Student: An asparagine lies among the greasy contacts at this site on the target, a bacterial beta-ketoacyl synthase-like N-terminal domain-containing protein.

The target sequence is: MIQFQISKWAAWAPGLHEQSSWLAYLAAPHTPAGDENPTLSEMPSMLRRRVGRLGKMALQVAYWASEEITPCPVIFASRYGDMAQSVDQLSQLALSHAVSPTAFSMSVHNAISALFSIARKDTGSYTAIAAGQETTEAAFTEALALLADGAASVLLVFYEEPLPQPHPIFADTPEFPHAFACQLVKAEQGISLCSKSCGQNQTNDDLPGSIAALRFLLSDQPEYQHTVGTRTWVWQRHV

The starting 79-residue minibinder is: GGGSVRFIIKMHMRLDPPGTFDFTATIYVFDDEDGDDEVVDVPVNPEVRFLLDILAHPFVTANKDLAFEIVRLIKRAAQ

Here is the predicted structure of the unmutated complex.
Amino acid sequence: MIQFQISKWAAWAPGLHEQSSWLAYLAAPHTPAGDENPTLSEMPSMLRRRVGRLGKMALQVAYWASEEITPCPVIFASRYGDMAQSVDQLSQLALSHAVSPTAFSMSVHNAISALFSIARKDTGSYTAIAAGQETTEAAFTEALALLADGAASVLLVFYEEPLPQPHPIFADTPEFPHAFACQLVKAEQGISLCSKSCGQNQTNDDLPGSIAALRFLLSDQPEYQHTVGTRTWVWQRHV
Amino acid sequence: GGGSVRFIIKMHMRLDPPGTFDFTATIYVFDDEDGDDEVVDVPVNPEVRFLLDILAHPFVTANKDLAFEIVRLIKRAAQ
């Protein structure tokens, strides 16, 4: 079982840009709100103009958490991506009874990866992951596999915005725009992540999955459990 | 069936010179009721990309029959 630690992190939500603000927020959470956009001044303006709010959130934390002189694999992870665009495309399909390849541009996920790669002149590997309620754990599992295969570090980038039509059945955590990025490295005494089939049905779903993981990573707690259906993910600190 | 199913959707990007990108996708399908897991590897074209976004929608993942129909459509669109 490989263990990891984070060597850098950054997060963004409306009104929450700096690490100190995030530490204060995590001690006493509330629902961030607002329509501000990240500035993304690190990206050339010609490229930045192609990026919507969700992409700007992802790229901003990616830049803040990036190791500029050390190439590494990058994983972008989101449960829904740009759901507003997807719902619009589905509505067009239902009205037309057709799927038009030219009506479906490359998604925000593709644009984010492509723009970040171009801006950094990075020819390394990029992966996008969606795994529902387990998206955070799936992304960390992929990163751990890359570290085990010899990567010196992996950049993880989580991003999400509220569903365009929030529905009580589908909204399983508080919804607000947020992004979180971190650099993962192998550690001899760090954190391990595994799942088991018979976890207890106790959950702290007071935060989005990636932000709940961030809370654990920044804490001194020995363990964090996240239960999805009949599966429990166990994040263990080995000190 | 009326159960649920979970997916892990991975899309891999490689940069082709001079700045075109090549995308492939791997879908891991876990059926909690049947215990049958499946791995689907496909090239990503615009129709596949759209169907991957639909597959991630919570209404779809809450409806097992609909989710598997979308997976079948992805396989067909990738041919």

How do they meet?

Tutor: That asparagine, the target's Asn110, touches binder Met11 and Phe23. The binder's first strand pairs backbone to backbone with target Tyr126, Ala128 and Ala130, while its helices reach target Leu90, Phe104 and Phe170. All structures here, and all effects on binding, are computed rather than measured.

Student: Tell me if M13F compromises binding.

Tutor: Yes, predicted binding is compromised. In the binder's first strand, Met13 nestles against target Ser113, Ala114 and Tyr126. Phenylalanine keeps only the backbone hydrogen bond, suggesting that a rigid ring fits poorly there. The start remains the running best.

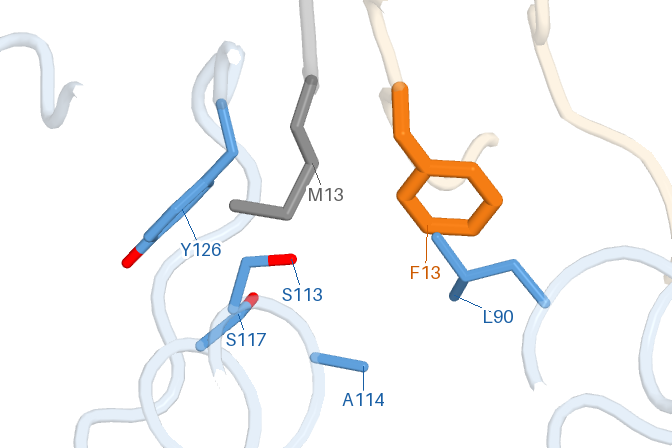
M13F near target Ser113, Ala114 and Tyr126, with the old side chain gray, the new one orange and target residues blue. Here and below, any dashes link polar atoms that lie close in one sampled model; only those that persist from model to model count as bonds in the text.

Student: Explain what F23V does to binding.

Tutor: It leaves modelled binding about unchanged and isn't kept. This second-strand position loses its contact with target Asn110, so the ring seems dispensable.

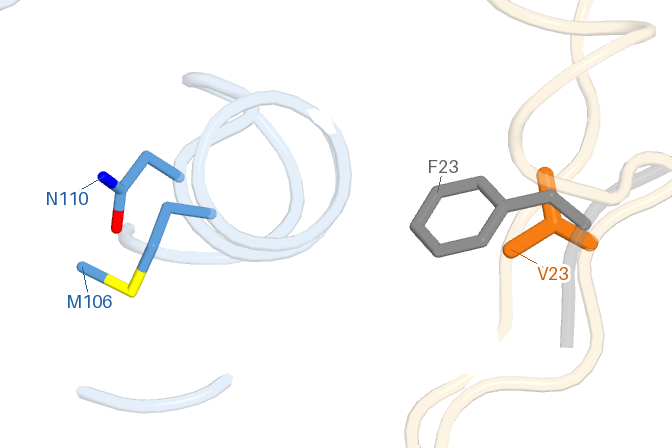
F23V beside target Met106 and Asn110.

Student: Does the variant with I8L, E47D and A56L bind more tightly than the running best?

Tutor: No, about as tightly in the prediction, so the start stays. Leucine rests on target Ala131 as isoleucine does. In the binder's first helix, position 47 has no lasting contact either way, and 56 only grazes the target.

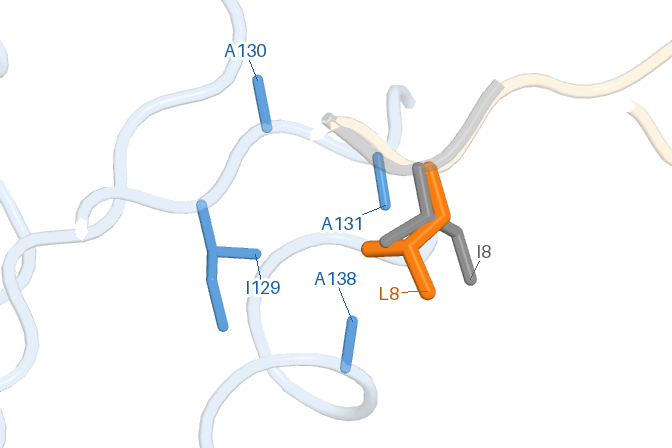
I8L beside target Ile129 and Ala131.

Student: Do I8T, F50L and I54H do anything to binding at all?

Tutor: Yes, they are predicted to weaken it. Binder Phe50 lies against target Gln89, Leu90, Leu93 and Phe104, and binder Ile54 against Leu90. Both replacements let go, whereas position 8 still meets target Ala131. Lost hydrophobic packing along the helix is the likeliest cause.

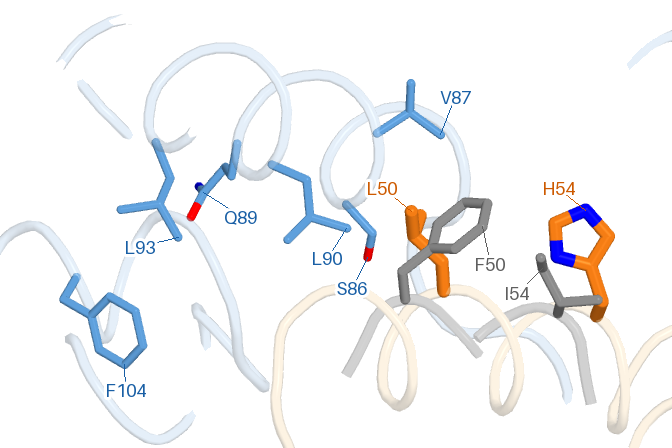
F50L and I54H near target Gln89, Leu90, Leu93 and Phe104.

Student: Is the interaction likely to be reinforced by M11Q?

Tutor: Yes, the predicted interaction is stronger, making this the running best. Position 11 keeps its backbone bond to target Ala128 but stops packing against that residue and Asn110, while binder His12 settles onto target Thr127. An amide may suit the polar asparagine nearby, though these contacts don't clearly explain the gain.

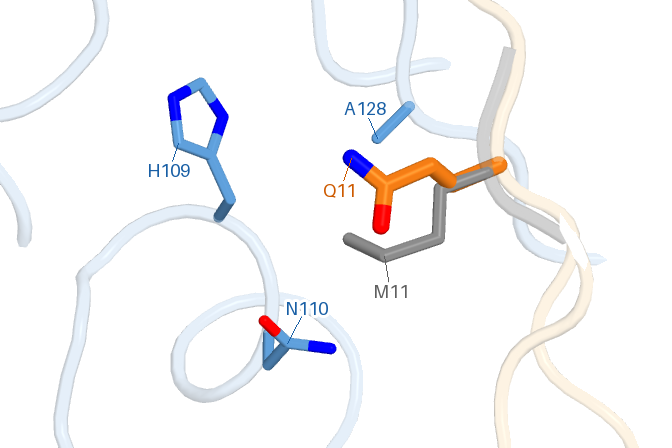
M11Q beside target His109, Asn110 and Ala128.

Student: True or false: I8L, E47F and P58S would boost affinity.

Tutor: False; computed affinity goes down. Pro58, in the binder's second helix, sits against target Tyr80 and Phe170, and serine holds neither. Binder Phe47 gains target Phe104 and binder Val60 picks up the proline's partners, apparently without making up the loss.

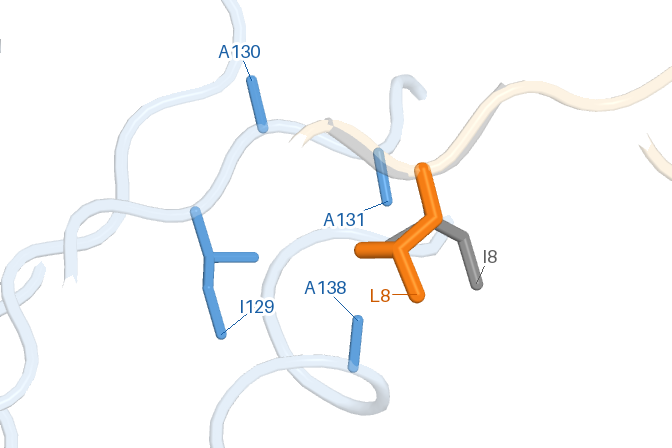
I8L near target Ala130, Ala131 and Ala138.

Student: Tell me if I9V, M13V and F21L compromise binding.

Tutor: They do, in the prediction. The strand pairing survives, but binder Val13 packs only against target Ala114, and binder Leu21 keeps target Ile118 while losing Ala114. The smaller side chains probably cover that target helix less well.

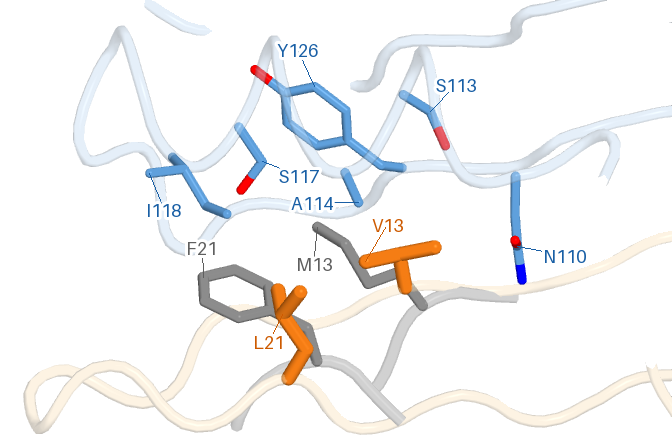
M13V and F21L near target Ala114, Ile118 and Tyr126.

Student: Explain what F7V, D32E and R49N do to binding.

Tutor: They enhance predicted binding, and all three join the running best. Binder Asn49 keeps arginine's hydrogen bond to target Asn110 and adds packing against Ser105 and Ser107. In a binder loop, the longer Glu32 reaches a hydrogen bond with target Thr230 and a salt bridge with Arg231. Position 7 stays marginal. No single substitution can take the credit.

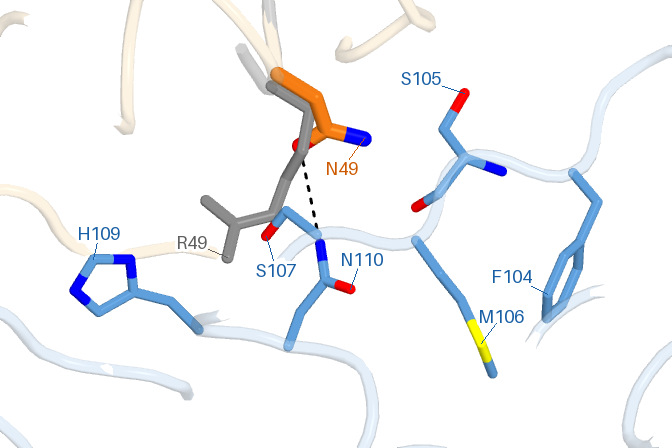
R49N beside target Ser105, Ser107 and Asn110.

Student: Does the N49H variant bind more tightly than the running best?

Tutor: No, it is expected to bind about as tightly, so Asn49 stays. Histidine trades the hydrogen bond to target Asn110 for one to the backbone of target Ser107, perhaps an even exchange.

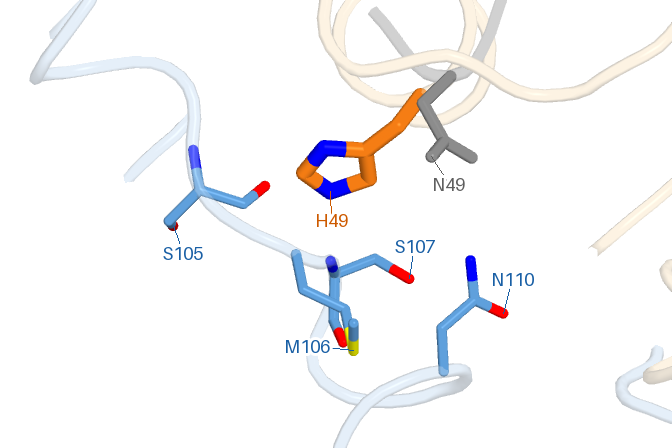
N49H beside target Met106, Ser107 and Asn110.

Student: Do N49L, D53F and P58R do anything to binding?

Tutor: Yes, they greatly weaken modelled binding. Leucine's side chain cannot hydrogen-bond to target Asn110, and binder position 53 swaps target Val108 for Met83. Binder Arg58 gains a salt bridge with target Asp172 but leaves Tyr80. Any of these could contribute.

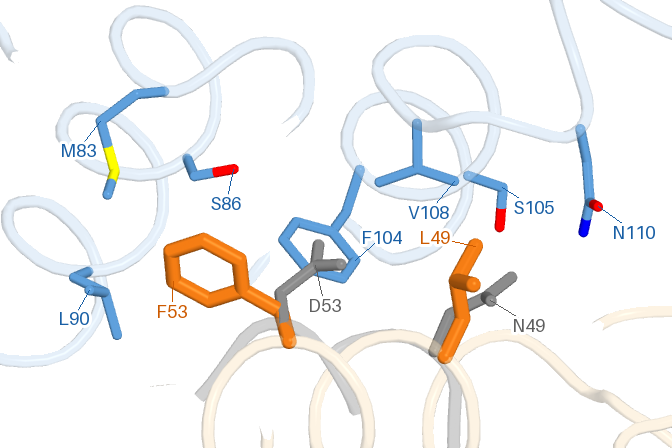
N49L and D53F near target Met83, Val108 and Asn110.

Student: Are M13T, R14I and D53Y likely to reinforce the interaction?

Tutor: No, they are predicted to undermine it severely. Binder Thr13 hydrogen-bonds to target Asn110 but gives up methionine's packing, and binder Asn49 loses its own bond to Asn110. Position 14 has little contact to lose. Binder Tyr53 spreads over target Gly81 to Met83, Ser86 and His109, so a broader footprint is no guarantee of improvement.

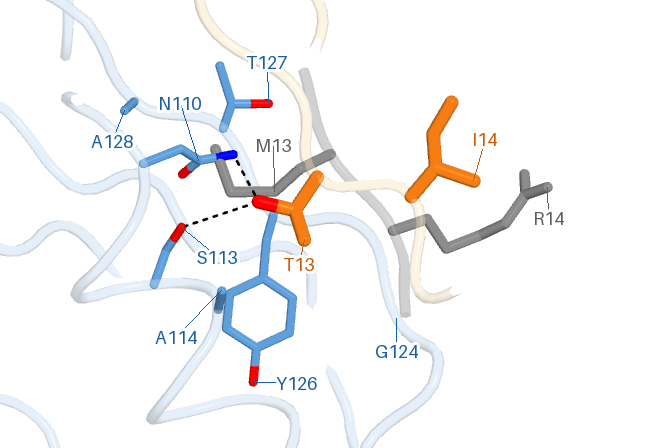
M13T and R14I near target Asn110, Gly124 and Tyr126.

Student: True or false: F23W, E32R and F59D would boost affinity.

Tutor: False; predicted affinity falls. Binder Trp23 adds contact with target Ser113, but reversing the charge at 32 removes the links to target Thr230 and Arg231. Binder Asp59 also abandons target Phe170, whose ring probably prefers a hydrophobic partner.

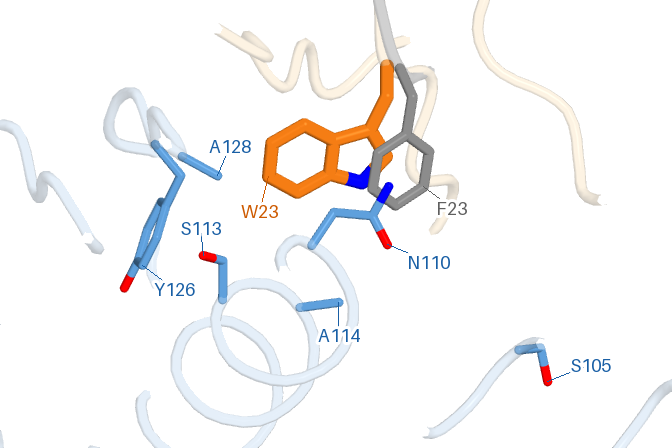
F23W beside target Asn110 and Ser113.

Student: Tell me if H12Q compromises binding.

Tutor: No, computed binding is intact, though no better, so His12 stays. Both side chains hydrogen-bond to target Thr127, which may make them interchangeable.

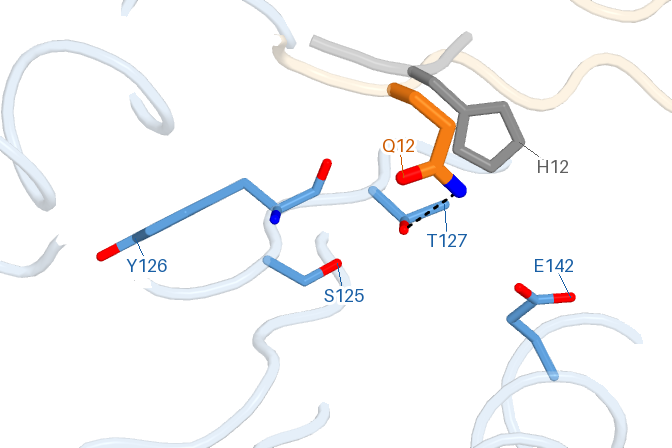
H12Q beside target Ser125 and Thr127.

Student: Explain what I8V, V44R and N49R do to binding.

Tutor: They impair predicted binding. Binder Val8 still meets target Ala131, and binder Arg44 finds no partner. Arginine at 49 merely brushes the target, losing asparagine's packing and its bond to target Asn110. A compact side chain may fit better there.

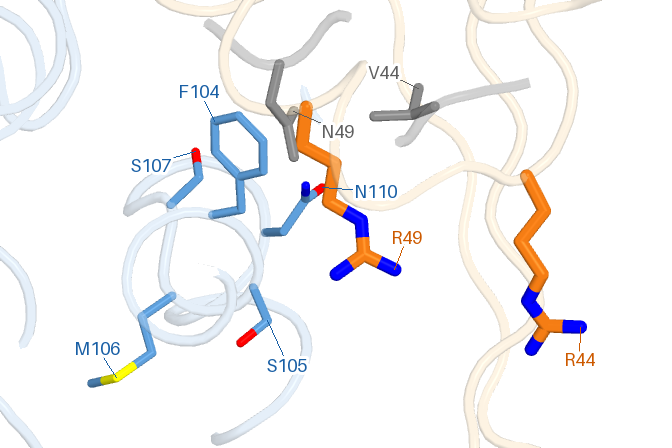
N49R and V44R near target Phe104, Ser105 and Asn110.

Student: Does the variant with I8Y, I9V and P58A bind more tightly than the running best?

Tutor: No, far less tightly in the model, and the binder shifts position. Its Tyr8 gains a hydrogen bond to target Glu134, and Val9 keeps the strand pairing. But binder Ala58 loses target Tyr80 and Phe170, and binder Phe59 leaves Phe170 too. The proline may anchor this region, though it isn't changed alone.

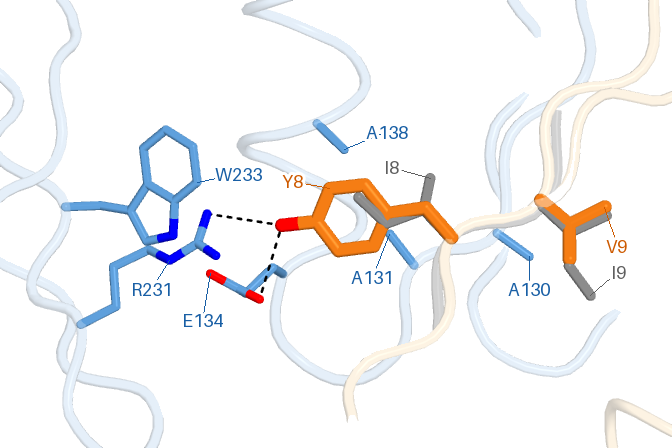
I8Y and I9V near target Ala130, Ala131 and Glu134.

Student: Does R6P do anything to binding at all?

Tutor: Yes, it weakens predicted binding. Binder Arg6 forms a salt bridge with target Glu134 and leans on target Arg231 despite their like charges. Proline loses both contacts and, lacking a backbone NH, may also disturb the strand.

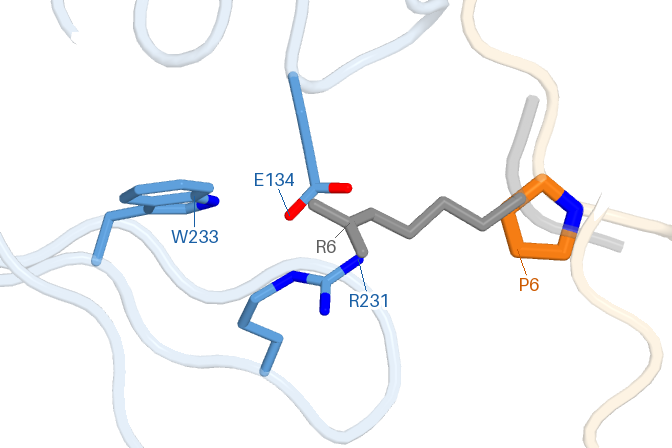
R6P beside target Glu134, Arg231 and Trp233.

Student: Are M13R, L15M and G19L likely to reinforce the interaction?

Tutor: No, they are expected to undermine it. Binder Arg13 hydrogen-bonds to target Ser117 and the backbone of Asp122 and Gly124, but vacates Ser113 and Ala114. Binder positions 15 and 19 hardly engage either way, so polar bonds seem a poor trade for methionine's fit.

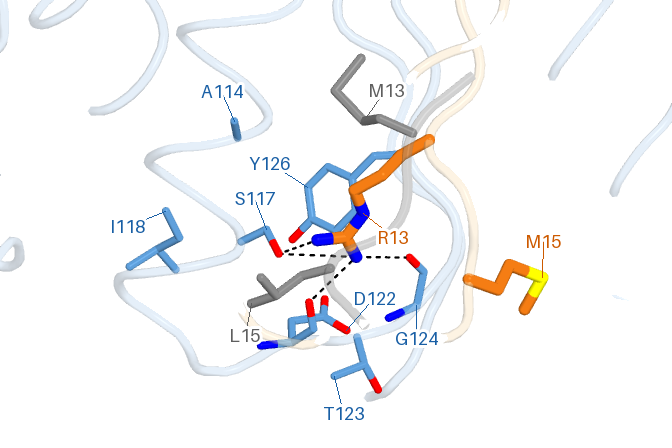
M13R and L15M near target Ser117, Asp122, Thr123 and Gly124.

Student: True or false: F23M, E32N and N49S would boost affinity.

Tutor: True, predicted affinity goes up, and all three are kept. Binder Met23 still touches target Asn110, and binder Ser49 preserves the hydrogen bond to it. Binder Asn32 drops the salt bridge to target Arg231, which therefore seems inessential. The contacts don't explain the gain.

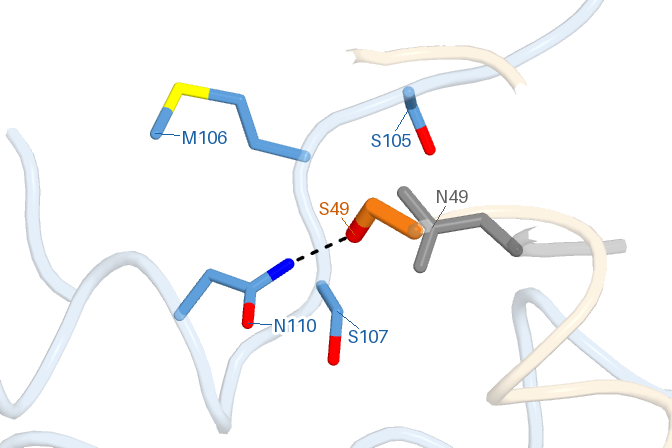
N49S beside target Ser105, Ser107 and Asn110.

Student: Which design is best overall?

Tutor: That one, predicted to bind far better than the start, with a confidently modelled interface. It carries F7V, M11Q, F23M, D32N and R49S.

Its sequence is: GGGSVRVIIKQHMRLDPPGTFDMTATIYVFDNEDGDDEVVDVPVNPEVSFLLDILAHPFVTANKDLAFEIVRLIKRAAQ

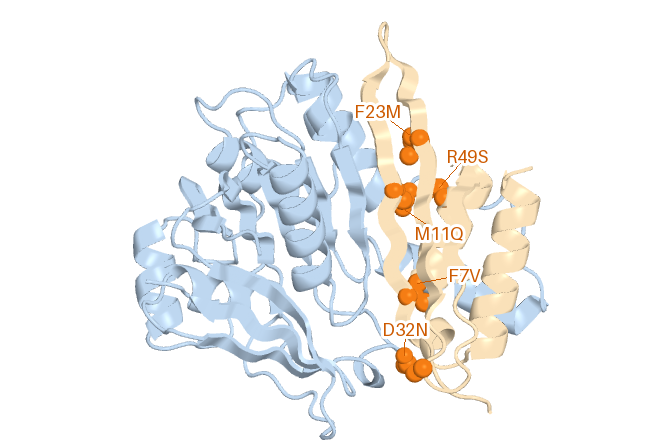
The final complex, with the target pale blue, the binder pale orange and side chains that differ from the start as orange spheres.

Student: So what does this target want from a binder?

Tutor: The predictions favor a strand paired with target Tyr126, Ala128 and Ala130, carrying Arg6 for target Glu134 and a flexible Met13 for target Ser113, Ala114 and Tyr126. Around target Asn110 they favor glutamine at 11 and a compact polar residue at 49, both hydrogen-bonded to it in the final design.

They also favor keeping the binder's hydrophobic contacts: Phe21 on target Ala114 and Ile118, Phe50 on target Phe104, and Pro58 and Phe59 on target Phe170. That evidence comes from combined substitutions, as does the case against aromatics at 53 and arginine or leucine at 49. Binder positions 12 and 23 tolerate some change. The clearest things to avoid are proline at 6 and phenylalanine at 13, each predicted to weaken binding on its own.